Side-chain replacements in a nanobody against a DUF1653 domain-containing protein

The target is a DUF1653 domain-containing protein: MRKFEIGKTYRTGSYVFEVLKRTNKTVRVIQIQHEGRSNERRYDERTCKIQDWGDREVFFAKDVTFEA

The starting nanobody, numbered sequentially along its chain: QVQLQESGGGLVQAGGSLRLSCAASGRTDSVYAMGWFRQAPGKEREFVAAVETINGIAYNADSVKGRFTISRDNAKNTVSLQMNSLKPEDTAVYYCAALEREPSGTIKINYWGQGTQVTVSS

In silico complex, binder last:
Amino acid sequence: MRKFEIGKTYRTGSYVFEVLKRTNKTVRVIQIQHEGRSNERRYDERTCKIQDWGDREVFFAKDVTFEA
Amino acid sequence: QVQLQESGGGLVQAGGSLRLSCAASGRTDSVYAMGWFRQAPGKEREFVAAVETINGIAYNADSVKGRFTISRDNAKNTVSLQMNSLKPEDTAVYYCAALEREPSGTIKINYWGQGTQVTVSS
């Protein structure tokens, strides 16, 4: 079972989110823009519900999925 | 291209039931799952339920577990959401969604319907 880990980043397409905190049911995440560049910025901190999809956790943001 | 058409929304009293349907057409062979999201006024769109197209495995958000049942009917490209014990908090626009698995293994929501209004009065 793959679970979201605090301090790790997760990506779908150009979207990158870092997990800041978690509970059994939610993750607190922040979006990273321009990852790894001198103009990297972190914004749009939000709480997302964790969905249990059998062999991995999932959350939905920006109308896309992020998988653990 | 996948086209999604919702139906079955409406006005219902608390405690009542509705059944939403969504028909998918077009090039559906890459669709991994179909599902429902909803958006209440002033809130972000949230996941409600999804069902995998091949294995039939269903997933439900905690807020609707035990009250809503997602299913595929015999047409394979149609998904339904049976909504029982409706509450005013379920009032929202309900969107059908088609999810595709990309070659990387990532699941992406690639198609949305136009939405159908569900209003639950107290």

All structures and judgments of binding here are computed predictions, and none has been checked by experiment.

What happens when the starting nanobody takes two replacements, tyrosine 59 to leucine in CDR2 and isoleucine 109 to leucine in CDR3? The candidate is a far poorer predicted binder. In the parent, meaning the best design so far, Tyr59 rests against target Trp53, and Ile109 against target Phe60 and Asp63. Leucine may fit these surfaces less well, but the candidate cannot be placed reliably on the target, and neither replacement can be blamed alone.

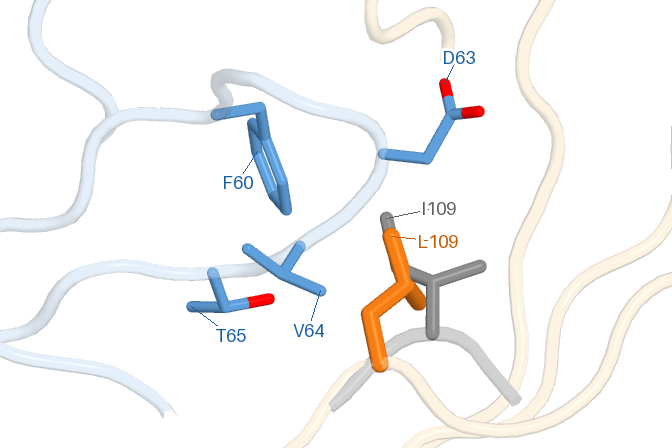
Isoleucine 109 to leucine near target Phe60 and Asp63, with the old side chain gray, the new one orange and target residues blue. These views use one predicted model apiece and draw its polar contacts as dashes; a bond that most other predictions lack is treated as absent in the text.

How does tyrosine 59 to glutamine fare by itself? It is expected to reduce affinity sharply. A flexible amide replaces the ring that lies against target Trp53, and no dependable binding arrangement emerges. The starting interface seems to rely on that contact.

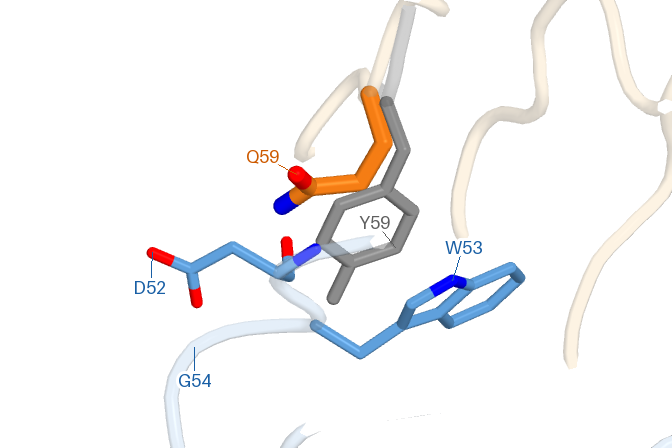
Tyrosine 59 to glutamine, beside target Asp52, Trp53 and Gly54.

What about tyrosine 59 to leucine with threonine 106 to glutamine in CDR3? This is also a much poorer predicted binder. The parent's Thr106 touches target Thr12, but the new complex is too uncertain to show what glutamine does there. Losing the tyrosine beside target Trp53 is a plausible cause, though it is not isolated here.

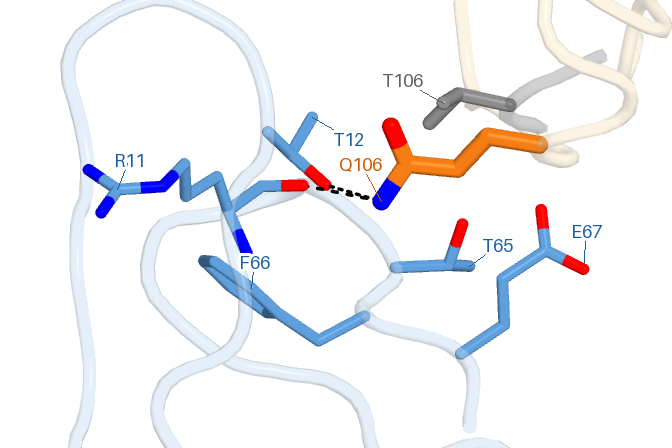
Threonine 106 to glutamine, near target Thr12, Thr65 and Glu67.

What does isoleucine 107 to tyrosine do in CDR3? It gives a better predicted binder, which becomes the parent. Ile107 lies against target Thr65 and hydrogen-bonds to it through its own main chain. Tyr107 keeps both contacts, adds a hydrogen bond between the two backbones and reaches target Trp53, while binder Thr106 gains contact with target Glu67. Reaching the tryptophan may help seat the loop along the target's strand.

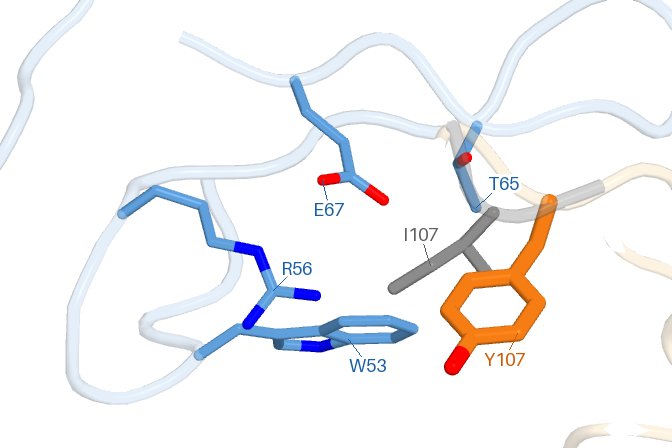
Isoleucine 107 to tyrosine, with target Trp53, Arg56, Thr65 and Glu67.

How do leucine 99 to methionine and threonine 106 to asparagine, both in CDR3, act together? They are expected to enhance affinity, and both are carried forward. Position 99 has no lasting target contact in either this parent or the candidate. Asn106 preserves the hydrogen bond to target Thr12 and the packing against Thr12 and Glu67, and adds a hydrogen bond to the backbone of target Thr65. Its amide seems suited to this polar patch, although methionine could contribute indirectly.

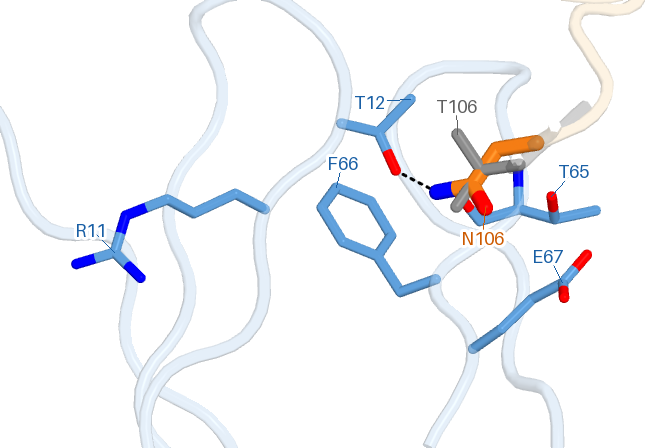
Threonine 106 to asparagine, among target Thr12, Thr65 and Glu67.

What follows from lysine 108 to arginine in CDR3? The result is a better predicted binder and the new parent. Both side chains are positive and lie against target Val64, so the direct contact is unchanged. Nearby, binder Asn106 gains a further hydrogen bond to target Thr65, suggesting that arginine helps by adjusting how the loop sits.

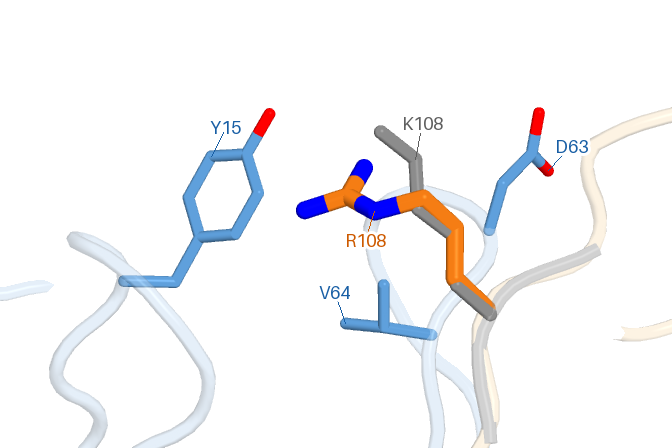
Lysine 108 to arginine, beside target Tyr15, Asp63 and Val64.

What if glutamate 52 to aspartate in CDR2 joins glutamate 102 to lysine and tyrosine 107 to isoleucine in CDR3? A large reduction in affinity is expected. Position 52 loses its faint contact with target Arg56, and position 102 leaves target Thr12. Ile107 only grazes target Gly13, giving up Trp53 and the bonds to Thr65. The nanobody shifts, and new contacts, including a salt bridge from its Glu44 to target Arg46, apparently cannot offset these losses and the broken hydrogen bonds of binder Asn106. The replacements' separate effects are unknown.

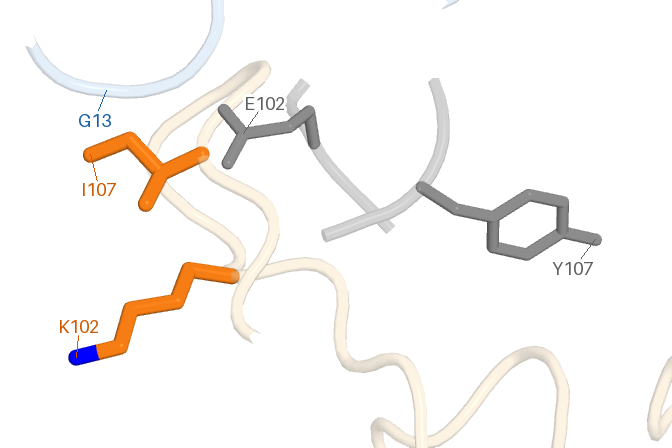
Tyrosine 107 to isoleucine and glutamate 102 to lysine, with target Gly13 and the parent overlaid on the candidate's pose.

How does tyrosine 107 to leucine compare with the parent? It is an equally good predicted binder, or nearly so, and tyrosine stays. Leu107 still meets target Trp53, keeps both main-chain hydrogen bonds to target Thr65 and also nestles against that threonine. An aromatic ring therefore appears unnecessary here.

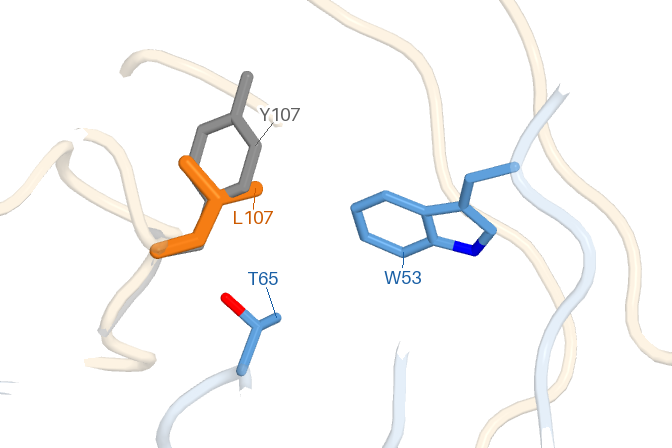
Tyrosine 107 to leucine, next to target Trp53 and Thr65.

What is the effect of glycine 105 to alanine in CDR3? One added methyl group makes a far poorer predicted binder. Either residue only brushes target Glu67, but the binder's neighboring Asn106 loses a hydrogen bond to target Thr65. Glycine may permit a backbone shape that alanine strains, although the contacts alone do not explain so large an effect.

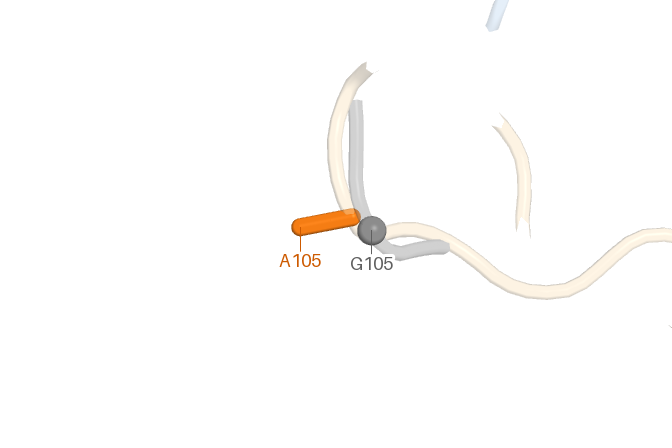
Glycine 105 to alanine, with no target residue close enough to be drawn.

What comes of glutamate 102 to leucine with tyrosine 107 to aspartate? The pair is expected to reduce affinity greatly. The nanobody moves: position 102 parts from target Thr12, Asp107 merely skims target Gly13, and binder Asn106 loses its bonds to target Thr12 and Thr65. A short, charged side chain is probably a poor partner for target Trp53, though aspartate is not tested alone.

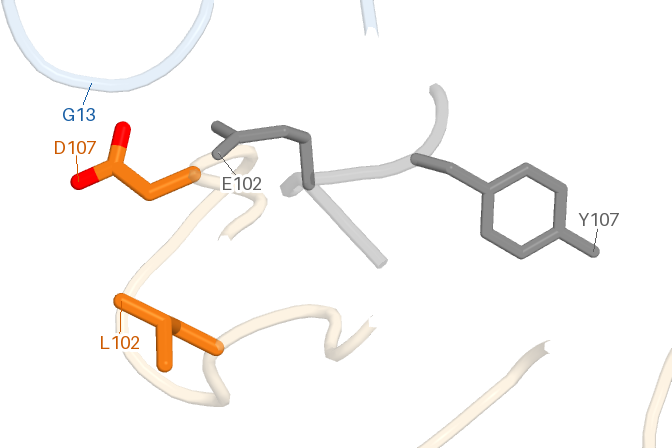
Tyrosine 107 to aspartate and glutamate 102 to leucine, with target Gly13 and the parent superimposed on the candidate's pose.

And isoleucine 109 to arginine? It yields a much poorer predicted binder. Ile109 sits against target Phe60 and Asp63 and pairs its backbone with that of Asp63. Arg109 holds no stable contact, the nanobody is displaced, and its Asn106 again loses hydrogen bonds. Although the target's aspartate offers an opposite charge, this site seems to need compact nonpolar packing.

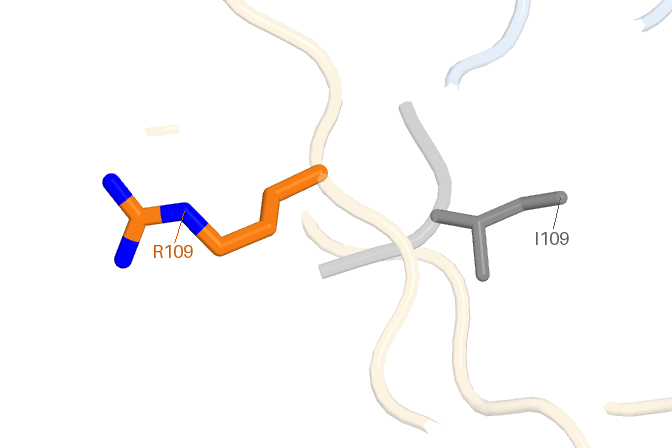
Isoleucine 109 to arginine, with the parent overlaid on the candidate's pose and no target residue near enough to be drawn.

What do arginine 101 to lysine, glutamate 102 to leucine and tyrosine 107 to leucine do together in CDR3? They are expected to enhance affinity, and all three pass into the parent. Neither residue at 101 holds a target contact, and Leu102 touches target Thr12 more lightly than glutamate does. Leu107 retains target Trp53 and the bonds to Thr65, adding packing against the latter. Since that replacement is neutral alone, the gain may involve 101, 102 or the combination, but the contacts do not reveal how.

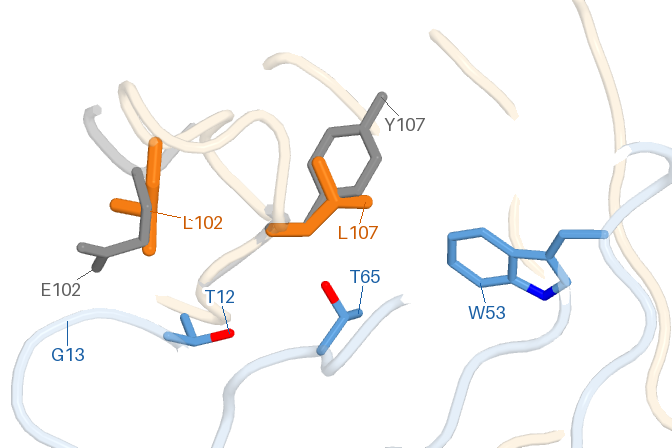
Tyrosine 107 to leucine and glutamate 102 to leucine, with target Thr12, Gly13, Trp53 and Thr65.

How does this parent respond to tyrosine 59 to threonine? The candidate is a poorer predicted binder. Thr59 still meets target Trp53, as the tyrosine does. Its branched side chain may match the indole ring less well, but no lost contact accounts for the result.

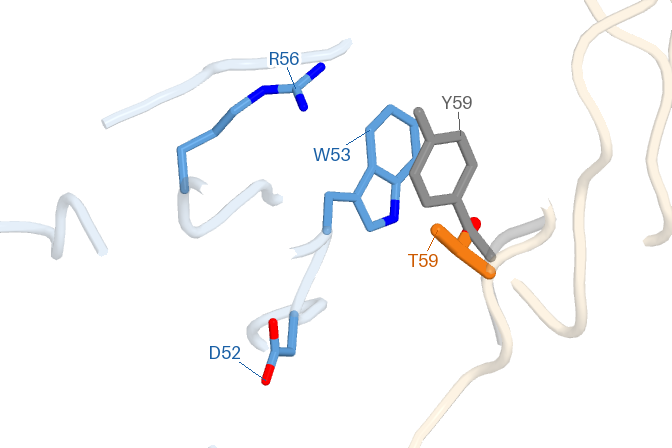
Tyrosine 59 to threonine, near target Asp52, Trp53 and Arg56.

What about tyrosine 59 to phenylalanine, leucine 102 to isoleucine and leucine 107 to isoleucine? Together they are expected to reduce affinity severely. All three positions keep their target partners. Binder Asn106, however, loses its packing and hydrogen bond with the side chain of target Thr65 and its bond to the backbone of Glu67, gaining only one to the backbone of Thr65. Isoleucine branches close to the main chain and may distort the loop, but the missing hydroxyl at 59 could also matter.

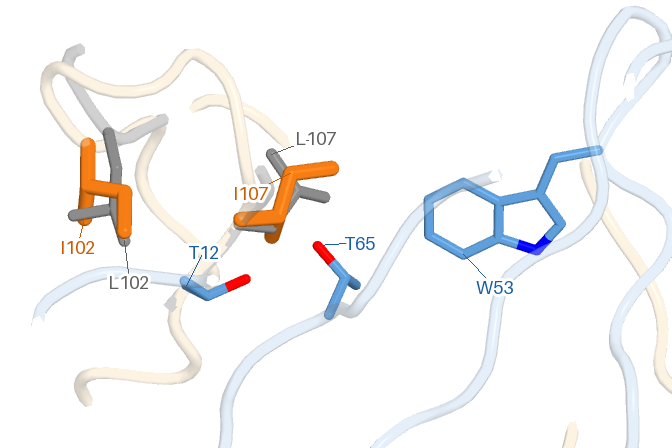
Leucine 107 to isoleucine and leucine 102 to isoleucine, with target Thr12, Trp53 and Thr65.

What results from tyrosine 59 to tryptophan, leucine 107 to tyrosine and isoleucine 109 to tyrosine? This candidate is a far poorer predicted binder. The parent's residues cover target Trp53, Thr65, Phe60 and Asp63, whereas their replacements cannot be positioned with confidence. Tyrosine is acceptable at 107 in earlier parents, so extra bulk at 59 or 109 is the likelier problem.

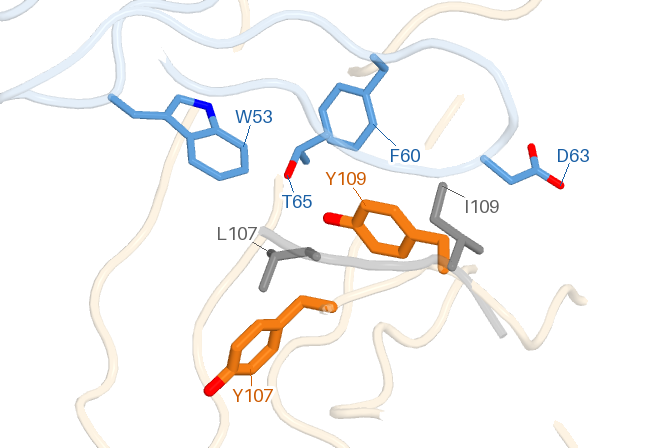
Leucine 107 to tyrosine and isoleucine 109 to tyrosine, with the candidate laid onto the parent's pose beside target Trp53, Phe60, Asp63 and Thr65.

What does tyrosine 59 to leucine do on its own? It is expected to reduce affinity. Leu59 stays against target Trp53, so a nonpolar contact there is apparently not enough to match tyrosine. Unlike the early candidates carrying this replacement, this one keeps a defined interface, perhaps because the revised CDR3 supports it.

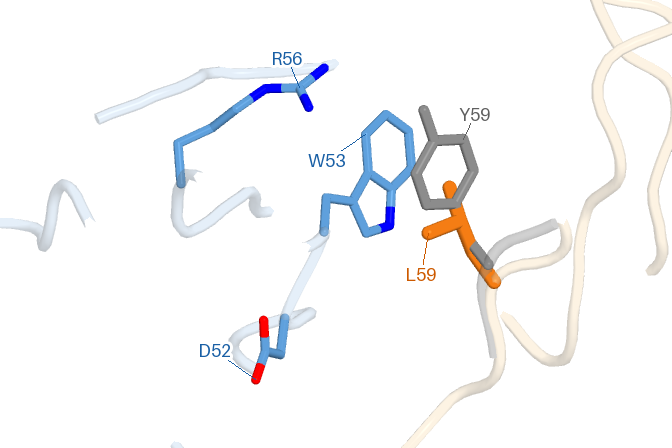
Tyrosine 59 to leucine, beside target Asp52, Trp53 and Arg56.

And how does tyrosine 59 to asparagine fare? Predicted affinity is about unchanged, and the parent is retained. Asn59 lies against target Trp53 in place of the ring. Its flat amide might imitate an aromatic face better than threonine or leucine can. Glutamine also has an amide and fares badly, but it is longer and was tried in a different parent, so the explanation remains tentative.

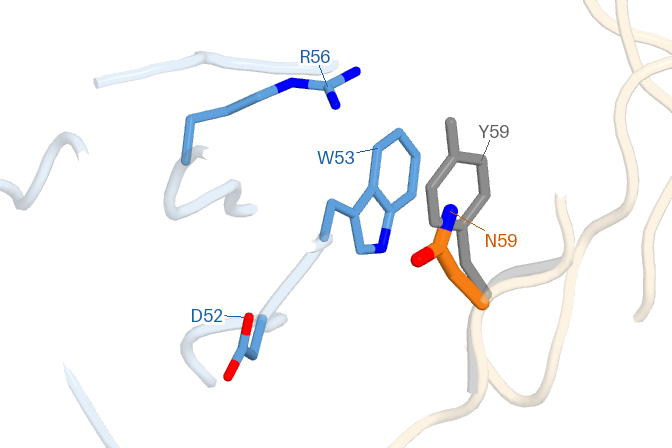
Tyrosine 59 to asparagine, with target Asp52, Trp53 and Arg56.

The best design overall is a far better predicted binder than the start, and differs from it only in CDR3, with Met99, Lys101, Leu102, Asn106, Leu107 and Arg108. Its sequence is: QVQLQESGGGLVQAGGSLRLSCAASGRTDSVYAMGWFRQAPGKEREFVAAVETINGIAYNADSVKGRFTISRDNAKNTVSLQMNSLKPEDTAVYYCAAMEKLPSGNLRINYWGQGTQVTVSS

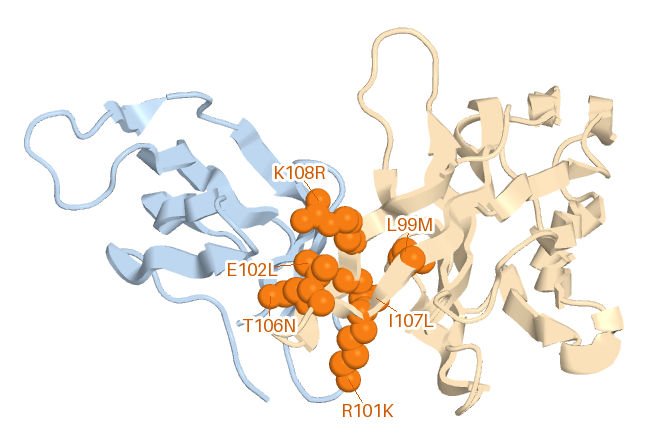
The whole final complex, with the target pale blue, the binder pale orange and the side chains that differ from the start as orange spheres.

For this target, the predictions favor a CDR3 that runs along target residues 63 to 67, with binder positions 107 and 109 bonding backbone to backbone with target Thr65 and Asp63. They favor asparagine at 106, for hydrogen bonds to target Thr12, Thr65 and the backbone of Glu67, and leucine or tyrosine at 107, to reach target Trp53. Arginine is preferred to lysine at 108, over target Val64, and isoleucine suits 109, against target Phe60. Glycine at 105 appears to support this arrangement.

Outside that loop, the predictions favor tyrosine at binder position 59 against target Trp53, with asparagine tolerated once CDR3 is revised. The unaltered framework completes the modelled interface: Phe37 meets target Phe60, Phe47 covers target Gln51, Trp53 and Phe60, Trp112 touches target Asp63, and Glu46 forms a salt bridge with target Lys49.

The predictions disfavor alanine at binder position 105, arginine at 109, and threonine, leucine or, in the starting design, glutamine at 59. Aspartate or isoleucine at 107 and larger rings at 59 or 109 also look unfavorable, though that evidence comes mostly from combined replacements. More broadly, they disfavor replacements that disturb the hydrogen bonds of binder Asn106, even when the replaced residue keeps its own contacts.